# Reading a minibinder's interface with a DUF2507 protein

The target is a DUF2507 domain-containing protein from Bacillaceae: MVPMFAYELLRDILIPEMLGKDTDEISYWVGKHIARTFPLLSVEEISSFFKEAAWGHLELVEQNKKEMKLELTGEIVERRLLMHDEPSFRLEAGFIAEQIQSQKNIITEAHEEIAKRKKKVYFIVRWDLKDHVQGEI

The starting design is an 82-residue minibinder: SREELLREFEELARAMKRFYRETPDREVAAPAIAIALLFPFFSEEDVDRLEEIAFRRYGLEDSSSFREYMRALKRFVRAANQ

The two are predicted to dock like this:
């Protein structure tokens, strides 16, 4: 689609060319900013946002007391993995981290693990129960 | 059309590269370039608000290359949404 293609031009071509190794850090920050603009109340709502934003199909696959693992799939993900040597998913990671942080009120970070052969991306979302927002001890 | 989108992309790329070269403080330039990553989530009016914030926070109101970059971004957004 035209909006999807336009974003791919910016995100996968222009921004990496301009920012080089800083691309991931900036993208992570942007993802957090988007999340603050569109606060969501559950992982199910996050998955719905991913579908509407054409970021892919996002599904919770594991969760315990200190982390969750999400799986990202779909035609858009497969296209980006096929067409680009090292496509960044740091924007999605930052979005997820900020949404979960807001929902749990605990400092939360995320990183991605790309499973290119399986045409999937995993997000590992971690929080530390002692690191509450507003008052880290 | 795709042809129009690619034309606007080339203009945006030129304007963004010029802005980046002419803005030596990377603590200013990098966040301003990041505005382009927000366009799928924001209307042109929202991009205008982000532009206004960048003027205040980063002192870019007198930067002709920043103005050119923002104009090119808005054109690209319009082309993408057709």
């Amino acid at each position: 689609m035209v909006p999807m293609f336009a974003y791919e031009l910016l995100r996968d071509i222009l921004i990496p060319e301009m920012l080089g190794k800083d691309t991931d850090e900036i993208s992570y920050w942007v993802g957090k900013h988007i999340a603050r603009t569109f606060p969501l109340l559950s992982v199910e709502e996050i998955s719905s946002f991913f579908k509407e934003a054409a970021w892919g199909h996002l599904e919770l696959v594991e969760q315990n007391k200190k982390e969750m693992k999400l799986e990202l799939t779909g035609e858009i993900v497969e296209r980006r993995l096929l067409m680009h040597d090292e496509p960044s998913f740091r924007l999605e990671a930052g979005f997820i981290a900020e949404q979960i942080q807001s929902q749990k009120n605990i400092i939360t970070e995320a990183h991605e693990e790309i499973a290119k052969r399986k045409k999937k991306v995993y997000f590992i979302v971690r929080w530390d129960l002692k690191d509450h927002v507003q008052g880290e001890i | 059309s795709r042809e129009e989108l690619l034309r606007e992309f080339e203009e945006l790329a030129r304007a963004m590269k010029r802005f980046y070269r002419e803005t030596p403080d990377r603590e200013v330039a990098a966040p301003a370039i990041a505005i382009a990553l927000l366009f799928p989530f924001f209307s042109e009016e929202d991009v205008d608000r982000l532009e206004e914030i960048a003027f205040r926070r980063y002192g870019l109101e007198d930067s002709s290359s920043f103005r050119e970059y923002m104009r090119a971004l808005k054109r690209f957004v319009r082309a993408a949404n057709q």

The site is largely helical and nonpolar. The binder's first helix lies along target Phe5, Leu9, Leu14 and Met18, beside the acidic Glu17. Its second helix and the following loop cover the region around target Val30 and Ile34, and its fourth helix reaches target Leu10. All structures and effects here come from a prediction model and comparisons of its interfaces, not from measurement.

## E10R

What does reversing a charge on the binder's first helix do? E10R is about as good a predicted binder as the start, which remains the running best. Neither Glu10 nor Arg10 makes steady contact with the target, which probably explains the indifference.

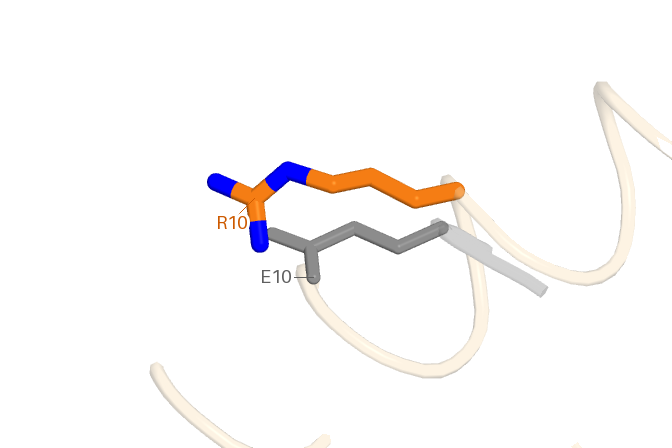
E10R, with the old side chain gray and the new one orange; target residues, blue in other close-ups, are too distant to appear. Dashes in these pictures mark polar contacts in a single prediction; the text goes by what most predictions agree on, which may be fewer bonds.

## F76Q

Can glutamine stand in for binder Phe76? F76Q is a far poorer predicted binder. From the fourth helix, the ring rests against target Ala6, Leu9 and Leu10; with glutamine, the binder cannot be placed reliably. A polar amide is presumably ill suited to this oily patch.

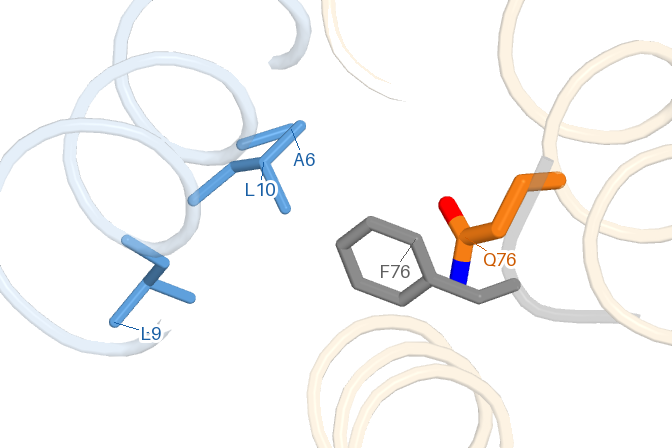
F76Q beside target Ala6, Leu9 and Leu10.

## K17R

Does it matter which basic residue sits at binder position 17? As a predicted binder, K17R is about level with the running best. Arginine keeps lysine's salt bridge to target Glu17 but gives up its contact with Met18, apparently at little net cost.

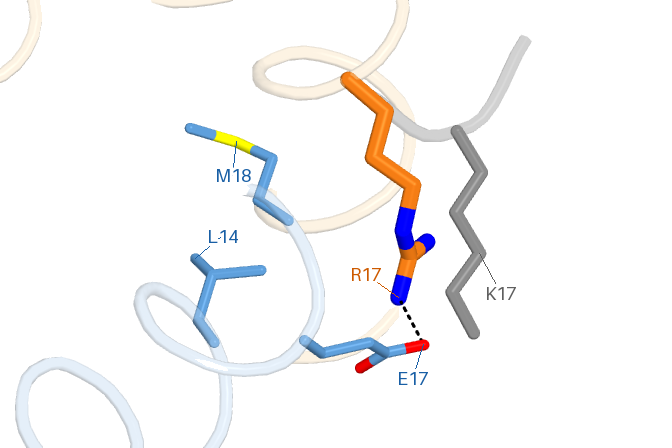
K17R with target Leu14, Glu17 and Met18.

## F76I

How does isoleucine fare at binder position 76? F76I makes a much poorer predicted binder. The ring's contacts with target Ala6, Leu9 and Leu10 give way to an uncertain pose, suggesting that being nonpolar is not enough here.

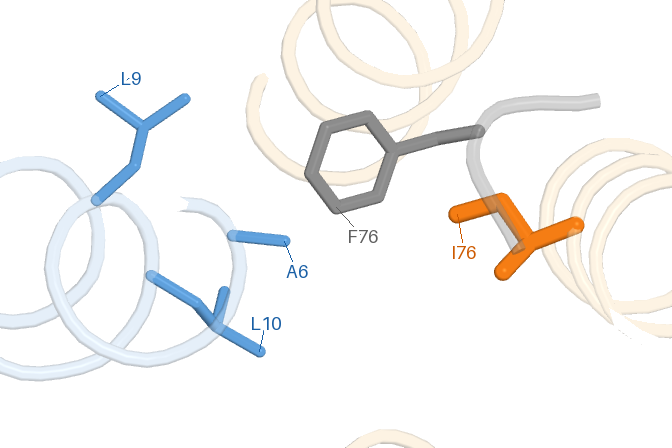
F76I facing target Ala6, Leu9 and Leu10.

## A13R

What if binder Ala13, on the first helix, becomes arginine? A13R is a far better predicted binder and becomes the running best. Alanine touches only target Leu14. Arginine keeps that contact and also lies against target Glu17, forming a salt bridge. Its long hydrocarbon stem and positive tip seem to suit a spot where nonpolar surface meets an acid.

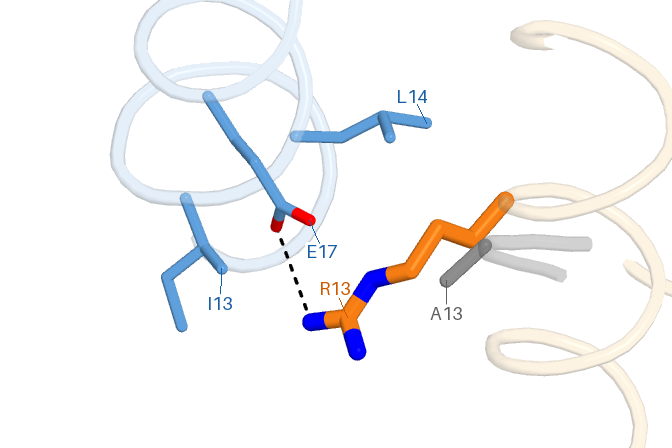
A13R near target Ile13, Leu14 and Glu17.

## M16K

What does lysine do one helical turn further along? With M16K, the design is a far poorer predicted binder. Binder Met16 nestles against target Leu14 and Met18, while the mutant has no trustworthy pose. The likely cost is forcing a charge among nonpolar side chains.

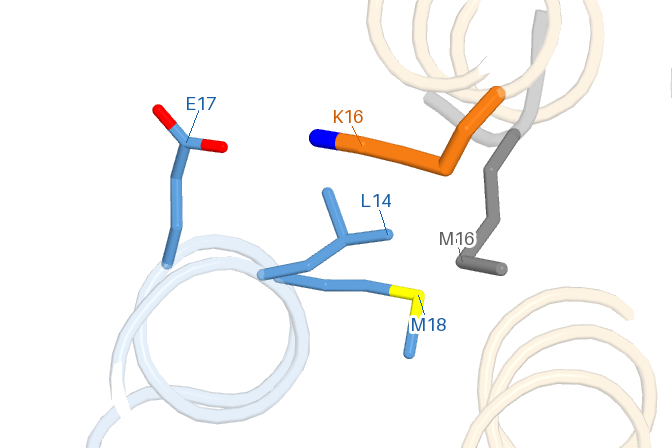
M16K alongside target Leu14, Glu17 and Met18.

## L37W

How does tryptophan compare with Leu37 on the binder's second helix? L37W is a much poorer predicted binder. Leucine sits among target Arg11, Ile15, Val30 and Leu91, and its backbone hydrogen-bonds to target Tyr7. Tryptophan keeps the packing and adds target Ser27, but the hydrogen bond disappears, perhaps because the bulky ring displaces the backbone.

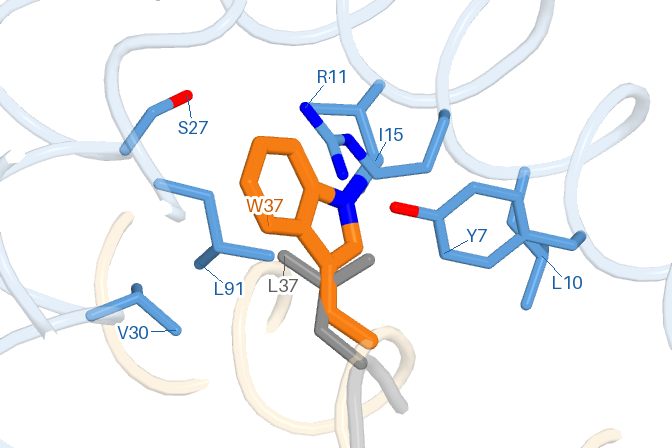
L37W among target Tyr7, Arg11, Ile15, Ser27, Val30 and Leu91.

## K17H

What follows when histidine replaces binder Lys17? K17H is neither a clearly better nor a clearly poorer predicted binder, so lysine stays. The salt bridge to target Glu17 becomes a hydrogen bond with some packing, and contact with target Met18 persists.

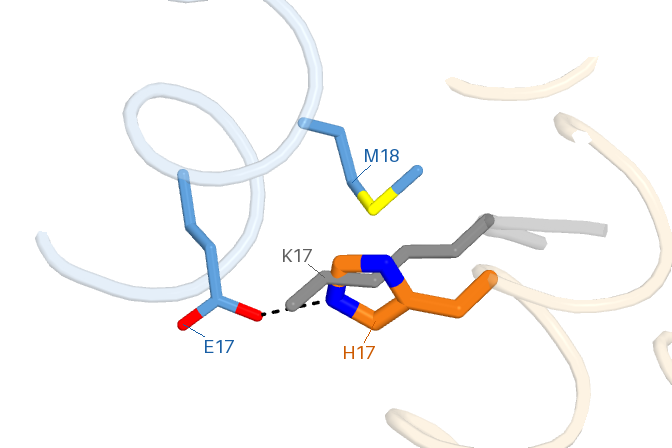
K17H next to target Glu17 and Met18.

## R13E

What happens when binder position 13 changes sign? R13E is a poorer predicted binder than the running best. Glutamate still touches target Leu14, but it puts a negative charge near target Glu17 where the salt bridge was. This supports charge pairing as part of arginine's advantage.

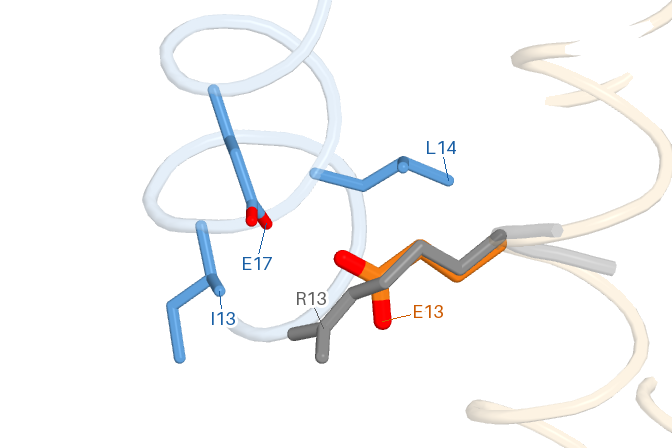
R13E near target Ile13, Leu14 and Glu17.

## F9L

Can leucine do the job of Phe9 on the binder's first helix? F9L gives a far poorer predicted binder. Phenylalanine spans target Leu9, Ile13 and Leu14, whereas leucine reaches only target Leu9. The smaller side chain seems unable to cover the patch.

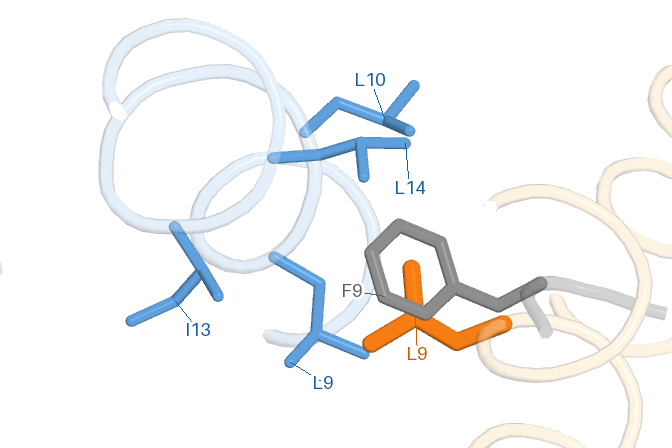
F9L with target Leu9, Leu10, Ile13 and Leu14.

## K17E

What does an acid do at binder position 17? K17E is a roughly equivalent predicted binder and is not kept. The salt bridge to target Glu17 goes, while contact with target Met18 remains. Lysine's bridge thus looks dispensable, possibly because binder Arg13 already pairs with the same acid.

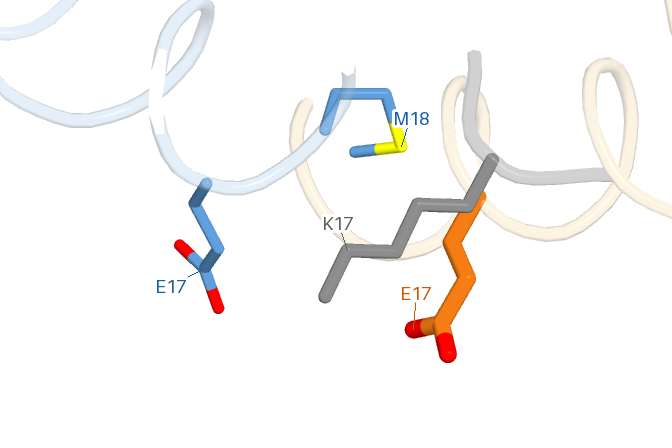
K17E beside the target's Glu17 and Met18.

## R26H

Does histidine in place of Arg26, on the binder's second helix, change anything? R26H is about as good a predicted binder as the running best, which stands. Either side chain leans on target Ile26, and the contacts gained and lost elsewhere appear to balance.

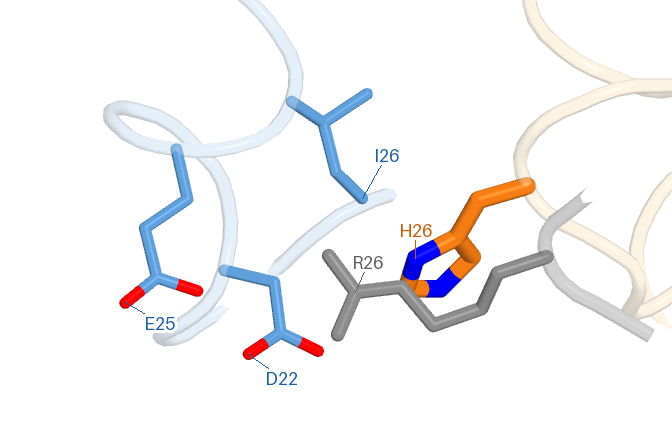
R26H by target Asp22, Glu25 and Ile26.

## L37F

How does phenylalanine fare at binder position 37? L37F is a poorer predicted binder. It retains leucine's contacts with target Arg11, Ile15, Val30 and Leu91 but, like tryptophan, loses the backbone hydrogen bond to target Tyr7. Both results suggest a pocket that fits leucine better than a ring.

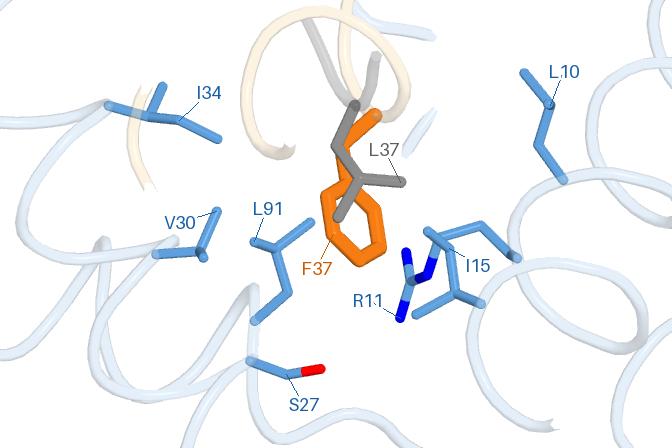
L37F amid target Arg11, Ile15, Val30 and Leu91.

## A34N

What if Ala34, on the binder's second helix, becomes asparagine? A34N yields a much poorer predicted binder. Both residues touch target Val30, so the contacts do not explain the drop. A larger, polar group may be awkward against this nonpolar surface.

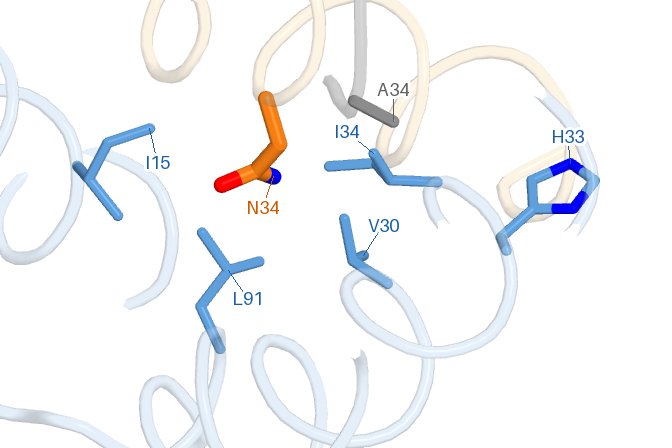
A34N with target Ile15, Val30, His33 and Ile34.

## F76V

What does valine offer at binder position 76? F76V is a far poorer predicted binder. No dependable pose remains once the ring over target Ala6, Leu9 and Leu10 is gone. Taken with glutamine and isoleucine, this points to a need for phenylalanine's size or flat shape.

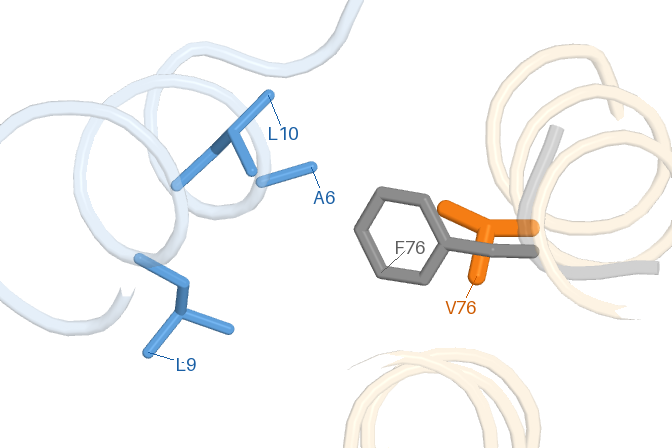
F76V opposite target Ala6, Leu9 and Leu10.

## Y20K

How does lysine compare with Tyr20 on the binder's first helix? Y20K is a better predicted binder and joins A13R in the running best. Tyrosine lies against target Met18 and Leu19. Lysine lets go of Leu19 but still touches Met18 and hydrogen-bonds to its backbone, a plausible source of the gain.

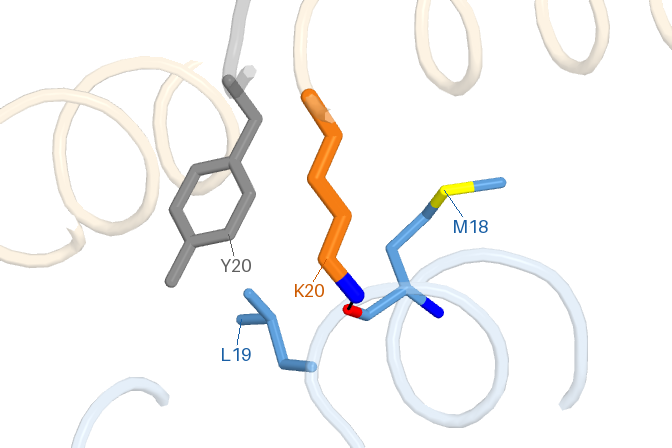
Y20K next to target Met18 and Leu19.

## L38S

What happens when serine replaces Leu38 on the binder's second helix? L38S makes a far better predicted binder and is carried forward. Leucine presses on target Val30, His33 and Ile34, while serine only grazes Val30 and Ile34. Binder Pro40 now meets target Ile34 and Phe49, so removing bulk may let the neighboring loop settle. The gain comes even though binder Leu37 loses its hydrogen bond to target Tyr7, so that bond is apparently not essential.

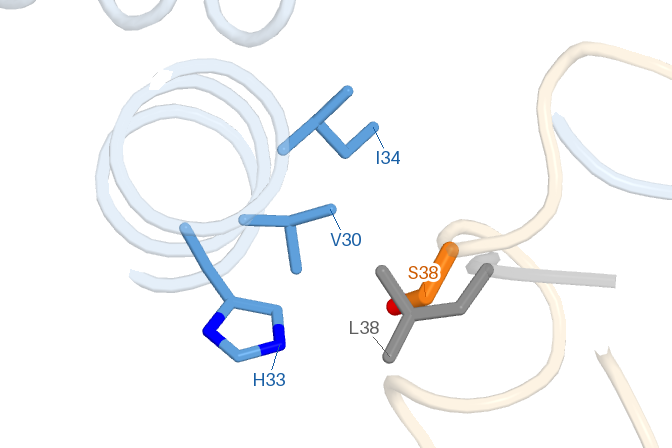
L38S facing target Val30, His33 and Ile34.

## D62N

Does neutralizing Asp62, in a binder loop, matter? D62N is a much poorer predicted binder. Neither residue touches the target consistently, so there is no direct explanation. Contacts shift elsewhere, with binder Phe9 losing target Ile13 and binder Pro40 losing target Ile34 and Trp55, which may reflect a change in the binder's own shape.

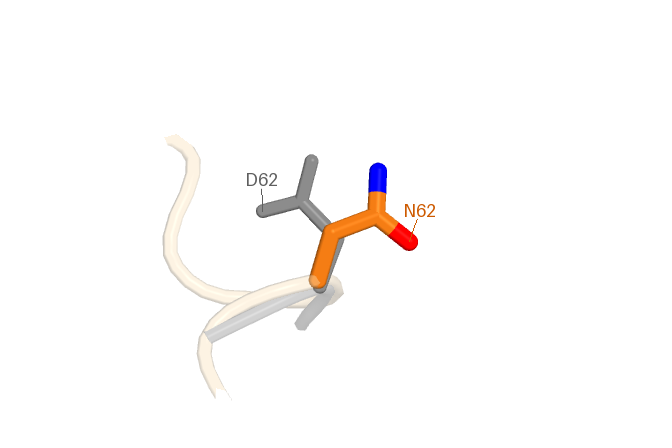
D62N, with the old binder laid onto the new pose and no target residue near enough to draw.

## P31M

What does methionine do in place of Pro31 on the binder's second helix? With P31M, the design is a far poorer predicted binder. Proline merely brushes target Trp29; methionine engages Trp29, Val30 and His33. The pose shifts, however, and binder Leu37 loses target Arg11 and Leu91. The added bulk probably pushes the helix out of its preferred seat.

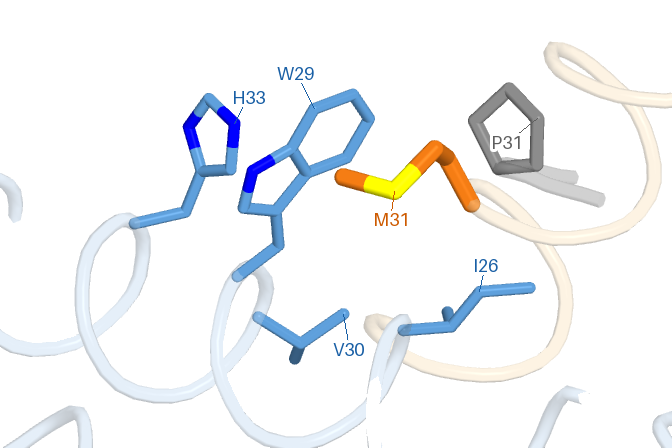
P31M near target Ile26, Trp29, Val30 and His33.

## A13R/Y20K/L38S

The best design overall carries A13R/Y20K/L38S and is a far better predicted binder than the start: SREELLREFEELRRAMKRFKRETPDREVAAPAIAIALSFPFFSEEDVDRLEEIAFRRYGLEDSSSFREYMRALKRFVRAANQ

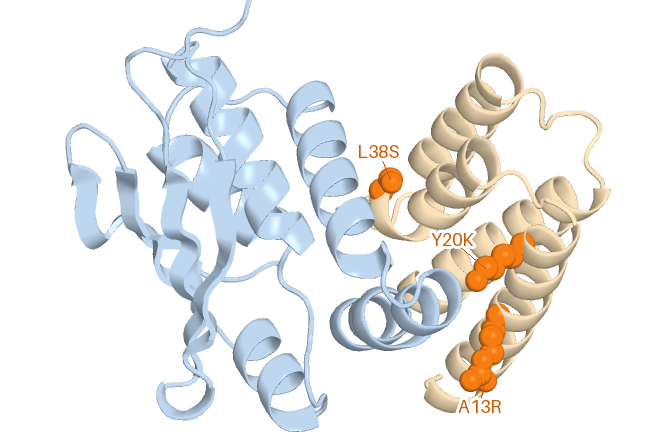
The final complex, with the target pale blue, the binder pale orange and the side chains of A13R/Y20K/L38S as orange spheres.

What does this target want from a binder? The predictions favor a nonpolar core of well-fitted side chains: binder Phe9 across target Leu9, Ile13 and Leu14; binder Met16 on target Leu14 and Met18; binder Leu37 against target Arg11, Ile15 and Leu91; and binder Phe76 over target Ala6, Leu9 and Leu10. Around it, they favor arginine at binder position 13 to pair with target Glu17, lysine at 20 to reach the backbone of target Met18, and a small serine at 38.

Binder positions 10, 17 and 26 tolerate the replacements tried. The predictions disfavor smaller side chains at 9 and 76, an acid at 13, lysine at 16, aromatic rings at 37, the bulkier residues tried at 31 and 34, and asparagine at 62, even though that position has no steady contact with the target.